# Minibinder variants against a Staphylococcus DUF1381 domain-containing protein

Target sequence: MAKEVIGRNERVILVQVNTKTGDERALYKDDYGGGFQPTTNVAAATDFETKEKADKLAEMLNMLYSMTGNVFKAHSVSEVVERKFLDKELTDNVEKENETTERDTNS

Starting binder sequence: MSRAENRRIAAALYREARYEARTKPISDDARDLIAVNFQLIRVLLRQVDRAQGEKELAYYQRILFQQLAKAKEALN

Backbone model:
């Protein structure tokens, strides 16, 4: 659940790679069909939380791809997204410099 | 055991596993694994139906029954 925009967020997702073209798609869980569907929208990817959970599913998906003659391979992938205010970095640098030198010393 | 008998047994086990998956309380993690496992089982049932020759049939039958056993284990 994305309550926060600013800061650092980490996920473990699955990425389906077409081994013939190199095309990459994130995988998301279809709530109704129980399968995993490819998407170019990485934000829609299912968060599997841990490498262990993602790897178990990837192994089973790869067996499925192999049995059906598909050229895909699923990989567990660590995603790190960090967002910060660009204007606040400038403001924070000024505030931190002033606060450290004058306010913290006088308090 | 004949190809036809193995096919009937596998289909019955799959139907039983599907019923259990709908009726038993299972964790979200187990549900995700079972969903992929059922896709694999459906593919394996088709591969068994299409198999030509004893080697190909035995290969897919072995994997099919392995996956059916994994499904039952995951439901318990």
């Amino acid at each position: 659940m994305a309550k926060e925009v600013i800061g650092r967020n980490e996920r473990v997702i699955l990425v389906q790679v077409n081994t013939k073209t190199g095309d990459e798609r994130a995988l998301y869980k279809d709530d109704y069909g129980g399968g995993f569907q490819p998407t170019t929208n990485v934000a829609a990817a299912t968060d599997f939380e841990t490498k262990e959970k993602a790897d178990k599913l990837a192994e089973m998906l790869n067996m499925l791809y192999s049995m059906t003659g598909n050229v895909f391979k699923a990989h567990s992938v660590s995603e790190v997204v960090e967002r910060k205010f660009l204007d606040k970095e400038l403001t924070d640098n000024v505030e931190k410099e002033n606060e450290t030198t004058e306010r913290d010393t006088n308090s | 055991m004949s190809r036809a008998e193995n096919r009937r047994i596998a289909a019955a086990l799959y139907r039983e596993a599907r019923y259990e998956a709908r009726t038993k309380p299972i964790s979200d993690d187990a549900r995700d694994l079972i969903a992929v496992n059922f896709q694999l089982i459906r593919v394996l049932l088709r591969q068994v139906d299409r198999a030509q020759g004893e080697k190909e049939l035995a290969y897919y039958q072995r994997i099919l029954f392995q996956q059916l056993a994994k499904a039952k284990e995951a439901l318990n």

All structures and effects on binding described here are computed predictions, not laboratory measurements.

## Where binder helices 2 and 3 meet the target

What happens when helix 2 of the starting binder receives p.Leu44Phe?

The mutation is predicted to destabilize the complex. Leu44 rests against target Met67, whereas the phenylalanine variant cannot be placed reliably on the target. A rigid ring may fit poorly here, but there are no trustworthy new contacts to confirm that. The starting design remains the current lead.

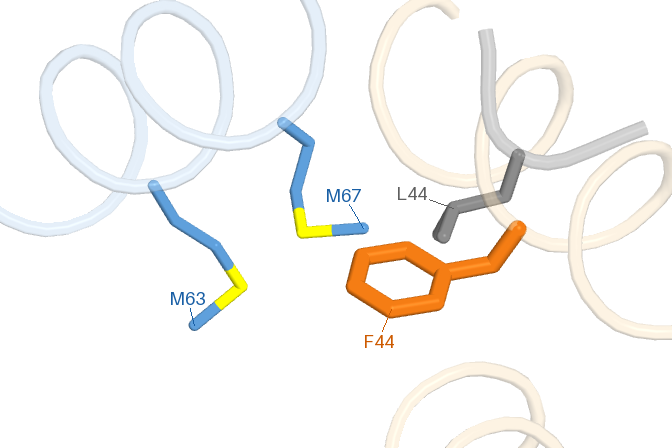
Close-up of p.Leu44Phe, with the old side chain in gray, the new one in orange, and target Met63 and Met67 in blue. The close-ups each come from a single predicted structure, whose polar contacts are dashed; the description keeps to bonds found in a majority of the models.

How does the binder fare with p.Tyr60Met and p.Ala74Ile, both in helix 3?

Together they are predicted to stabilize the complex greatly, and both enter the current lead. Binder Met60 lies against target Met67, as the tyrosine did. Ile74 grazes target Met60, where alanine had no steady contact. A more adaptable side chain at 60 or added nonpolar surface at 74 could help, but this trial cannot apportion the credit.

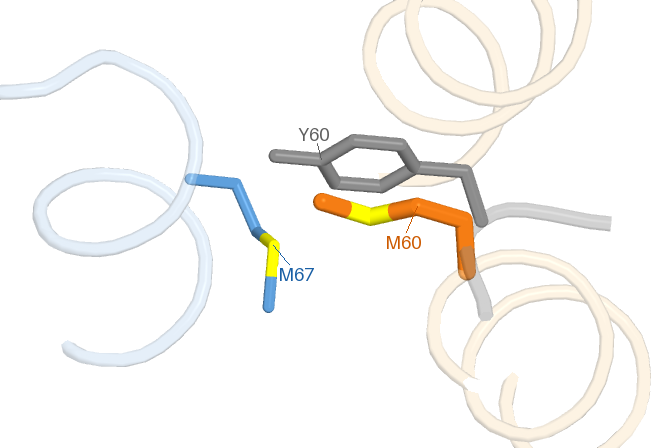
The p.Tyr60Met mutation beside target Met67.

What follows from combining p.Asp29Asn and p.Val43Leu in helix 2?

This pair is predicted to be highly damaging and is dropped. Neutral Asn29 still touches target Lys53 but lacks the aspartate's salt bridge. Leu43 keeps valine's contacts with target Met67 and Thr68 while losing Leu64. Elsewhere, binder Leu40 gains target Met60, and binder Gln47 loses its hydrogen bond to the target Met67 backbone. Either mutation could be responsible.

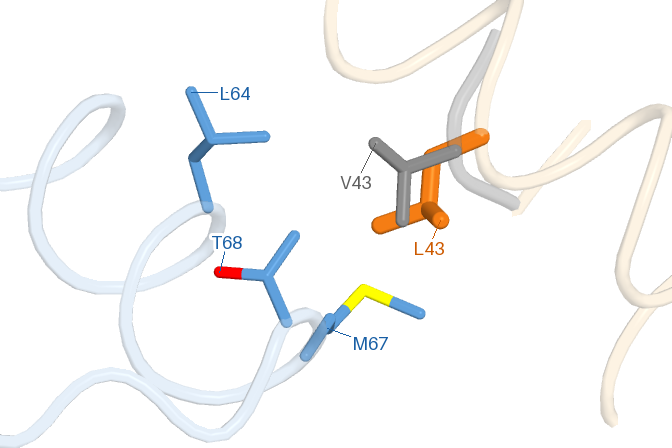
The p.Val43Leu mutation with target Leu64, Met67 and Thr68.

## Around target Met63 and Leu64

What is the effect of placing a positive charge in helix 3 with p.Gln67Lys?

It is predicted to destabilize the complex severely, so Gln67 stays. Both side chains contact target Met63, while target Leu57 exchanges its contact with binder Val36 for one with binder Asp32. A charge may be harder to accommodate beside methionine than a neutral amide, though the contacts alone do not explain so large an effect.

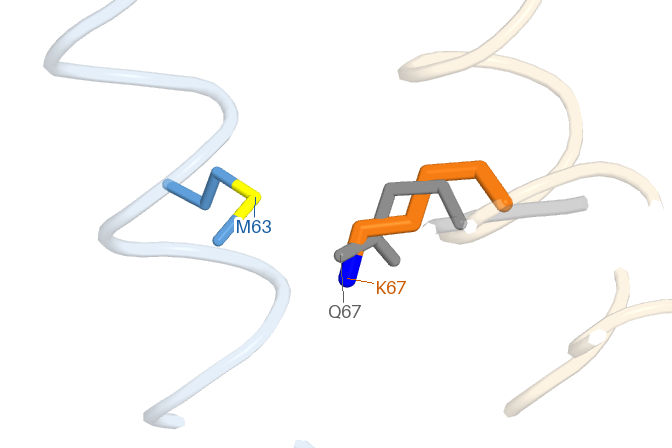
The p.Gln67Lys mutation next to target Met63.

How does shortening a helix 2 side chain with p.Gln39Ala affect the complex?

The change is predicted to be damaging and is not kept. Gln39 lies against target Leu64, which alanine scarcely reaches. Although glutamine has a polar tip, its methylene groups can cover nonpolar surface, and losing that cover is a plausible cost.

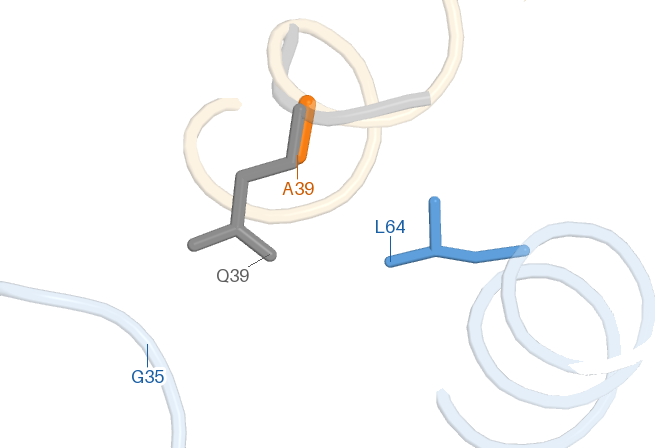
The p.Gln39Ala mutation with target Gly35 and Leu64.

What do p.Leu33Ile and p.Gln39Phe do together in helix 2?

They are predicted to destabilize the complex greatly, leaving the current lead unchanged. Leu33 normally contacts target Lys56 and Leu57, and binder Gln39 meets target Leu64, but the variant yields no dependable bound arrangement. Isoleucine's branching near the backbone or phenylalanine's bulk might interfere, and the two cannot be separated here.

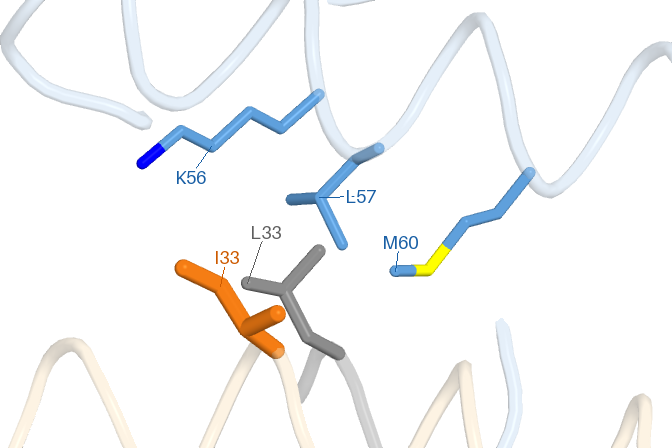
The p.Leu33Ile mutation with target Lys56, Leu57 and Met60.

What comes of p.Leu40Met, which exchanges one nonpolar helix 2 residue for another?

The exchange is predicted to be very damaging, and Leu40 is retained. Leucine touches target Met63, Leu64 and Met67, whereas methionine trades Met67 for target Met60. Binder Val43 and Met60 also lose target Met67, and binder Leu33 loses target Lys56. Leucine's branched shape thus appears to keep its neighbors seated in a way that hydrophobicity alone does not.

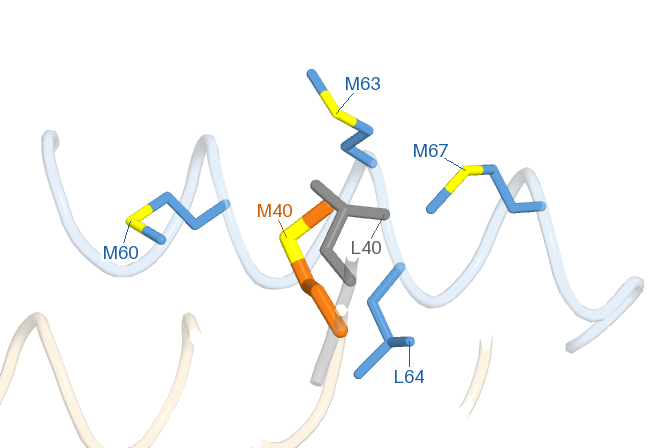
The p.Leu40Met mutation among target Met60, Met63, Leu64 and Met67.

## Around target Leu57 and Met60

Binder Asn37, in helix 2, faces a target methionine. What does p.Asn37Leu do?

Leucine here is predicted to destabilize the complex, so the asparagine stays. Both residues contact target Met60, and the more hydrophobic one gains no new partner. The contacts leave the decline unexplained, but the trial cautions against assuming that a nonpolar neighbor calls for a nonpolar side chain.

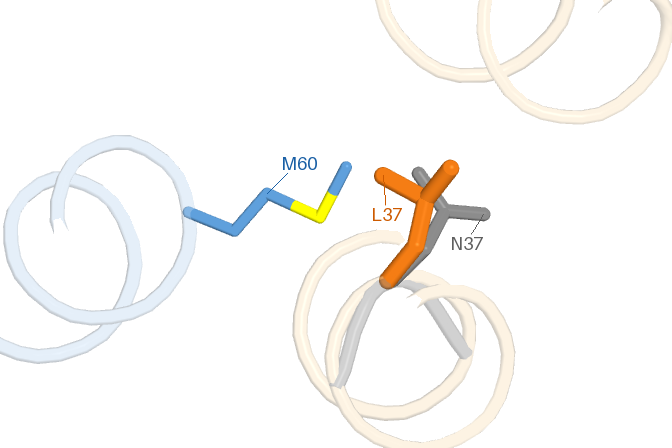
The p.Asn37Leu mutation beside target Met60.

How does the complex respond to a larger helix 3 residue, introduced by p.Ile74Trp?

The mutation is predicted to be severely damaging, and Ile74 is kept. Tryptophan presses against target Met60, which isoleucine only brushes, but binder Lys70 loses its own contact with that methionine. The large ring may gain its place at the expense of the surrounding fit.

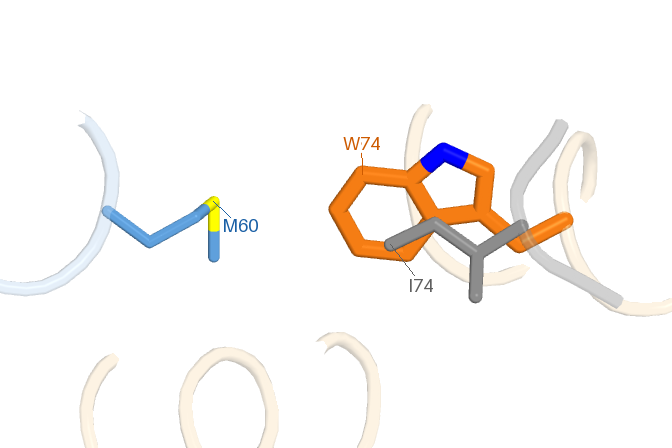
The p.Ile74Trp mutation next to target Met60.

What if helix 2 takes on two aromatic rings through p.Leu33Tyr and p.Asn37Tyr?

The combination is predicted to destabilize the complex strongly and is set aside. Tyr33 adds target Lys53 to leucine's partners, Lys56 and Leu57, while Tyr37 meets target Met60 as asparagine did. However, binder Val36 loses target Leu57, and binder Lys70 loses target Met60. Crowding by either ring, or both, could account for this.

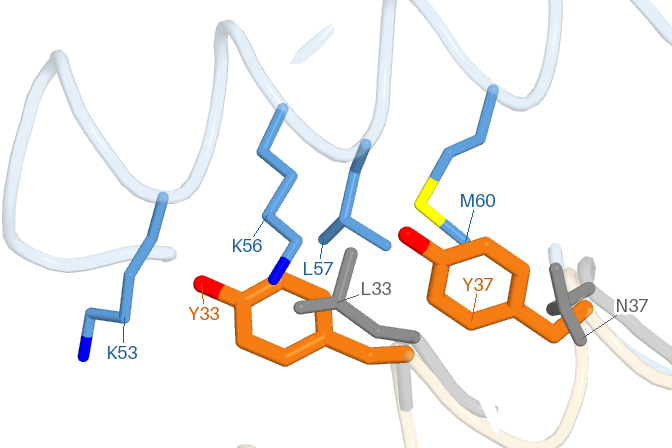
The p.Leu33Tyr and p.Asn37Tyr mutations with target Lys53, Lys56, Leu57 and Met60.

What results from the adjacent helix 2 mutations p.Val36Ile and p.Asn37Arg?

They are predicted to be highly damaging, and neither is carried forward. In the current lead, Val36 nestles among target Phe36, Leu57, Met60 and Leu61, and binder Asn37 touches target Met60. The variant's position on the target is uncertain, so extra bulk at 36 and charge at 37 are only possible causes.

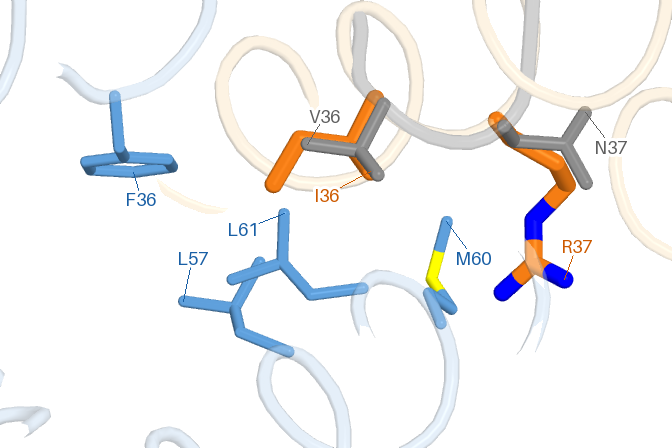
The p.Val36Ile and p.Asn37Arg mutations with target Phe36, Leu57, Met60 and Leu61.

What happens when position 33 of helix 2 changes alone, through p.Leu33Met?

This mutation is predicted to destabilize the complex, so Leu33 remains. Methionine preserves the contacts with target Lys56 and Leu57 and extends to target Met60, which binder Lys70 then no longer touches. That loss, or the cost of ordering a more flexible side chain, may outweigh the added reach.

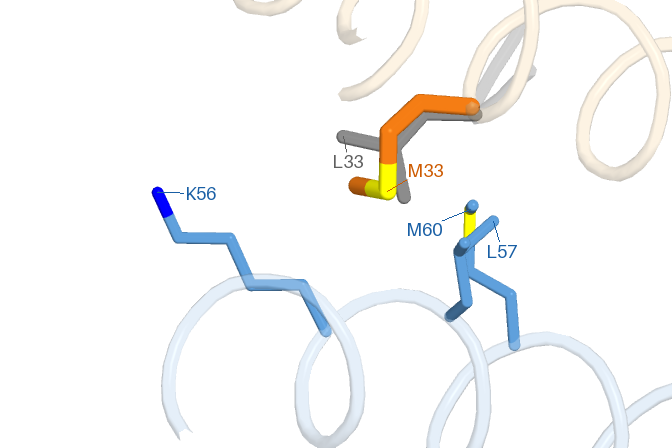
The p.Leu33Met mutation with target Lys56, Leu57 and Met60.

## The edges and center of the helix 2 face

At one edge of the interface, what does p.Gln47Lys do?

It is predicted to be advantageous, and Lys47 joins the current lead. Lysine retains glutamine's hydrogen bond to the backbone of target Met67 and also rests against that residue. Its long hydrocarbon stem probably supplies useful packing, apparently enough to offset a lost contact between binder Val36 and target Phe36.

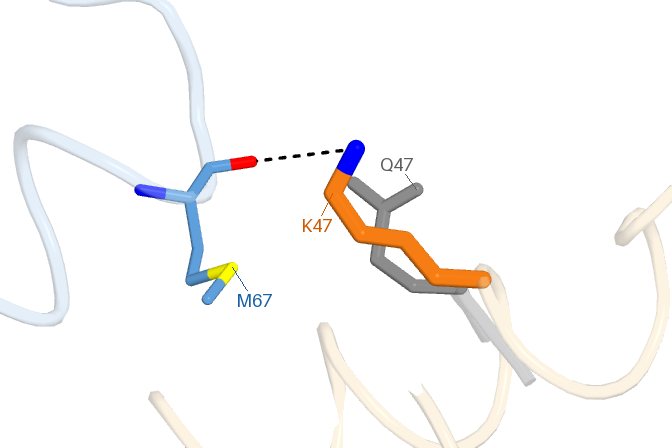
The p.Gln47Lys mutation beside target Met67.

In the center of the interface, what is the effect of p.Val36Phe?

The mutation is predicted to destabilize the complex greatly, and Val36 stays. Valine contacts target Leu57, Met60 and Leu61, and the new ring keeps these while also reaching target Phe36. The added contact does not explain the outcome, but a site suited to a compact side chain may accept a ring only with strain.

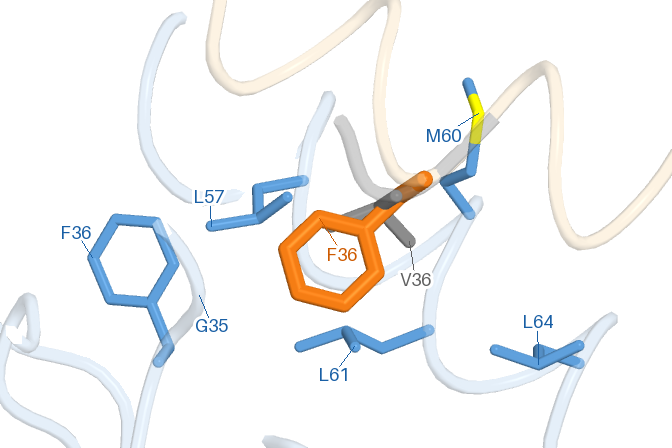
The p.Val36Phe mutation among target Gly35, Phe36, Leu57, Met60, Leu61 and Leu64.

At the other edge, how does p.Asp29Phe compare with the current lead?

It is predicted to stabilize the complex and is adopted. Aspartate's salt bridge with target Lys53 disappears, but phenylalanine still touches that lysine and adds target Phe48 and Lys56. An aromatic neighbor and the lysine stems seem to form a nonpolar surface that rewards a ring more than a complementary charge.

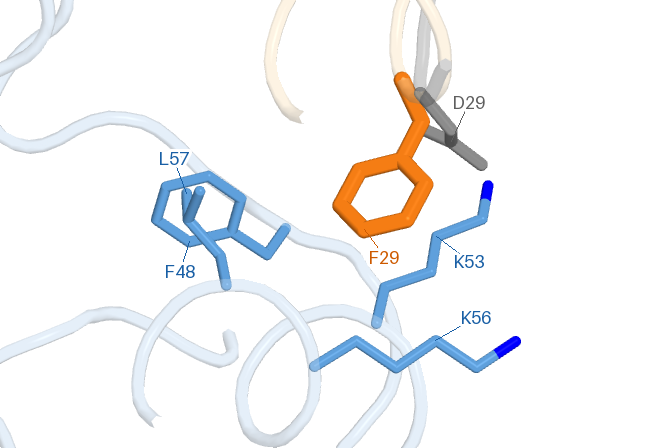
The p.Asp29Phe mutation with target Phe48, Lys53, Lys56 and Leu57.

What comes of pairing p.Asn37Gln in helix 2 with p.Ile74Ser in helix 3?

The pair is predicted to be very damaging and is not kept. Binder Asn37 contacts target Met60 and binder Ile74 skims it, but no reliable complex emerges for the variant. The longer amide might fit poorly, or serine might remove useful nonpolar surface, although neither idea is tested separately.

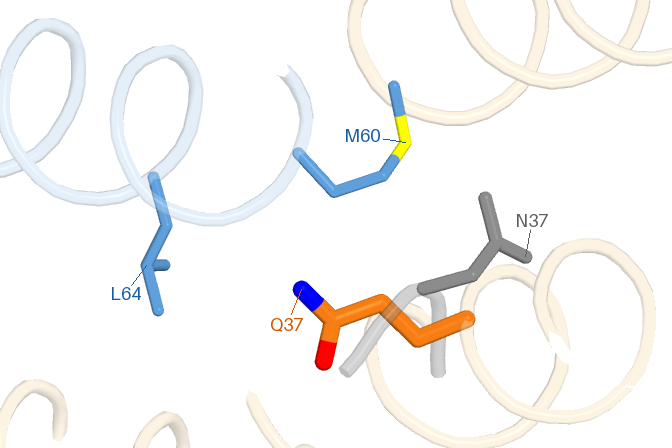
The p.Asn37Gln mutation with target Met60 and Leu64.

## The whole interface

The best design overall carries p.Asp29Phe, p.Gln47Lys, p.Tyr60Met and p.Ala74Ile. Together these are predicted to stabilize the complex greatly relative to the start, and the interface is modelled with confidence.

Final binder sequence: MSRAENRRIAAALYREARYEARTKPISDFARDLIAVNFQLIRVLLRKVDRAQGEKELAYMQRILFQQLAKAKEILN

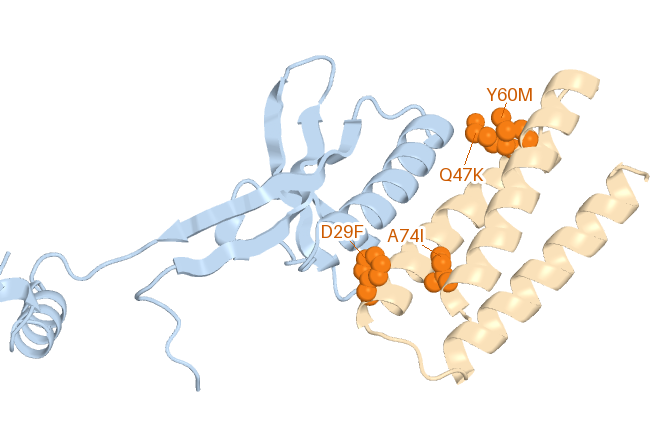
The final complex, with the target in pale blue, the binder in pale orange, and side chains that differ from the start as orange spheres.

The predictions favor a binder whose helix 2 lays closely fitted aliphatic side chains along the target's leucine- and methionine-rich helical surface. Binder Leu33, Val36, Leu40 and Leu44 carry this face, with Val43 alongside, while Asn37, Gln39 and Gln67 are favored as neutral amides. At the edges, the preferred binder residues are an aromatic at 29, against target Phe48, Lys53 and Lys56, and a lysine at 47 that both touches and hydrogen-bonds to target Met67. In binder helix 3, Met60 and Ile74 are supported as a pair.

The predictions argue against large rings at binder positions 36, 44 and 74, methionine at 33 or 40, leucine at 37, alanine at 39 and lysine at 67. Overall, they favor preserving side-chain shape in the center and adding packing at the edges.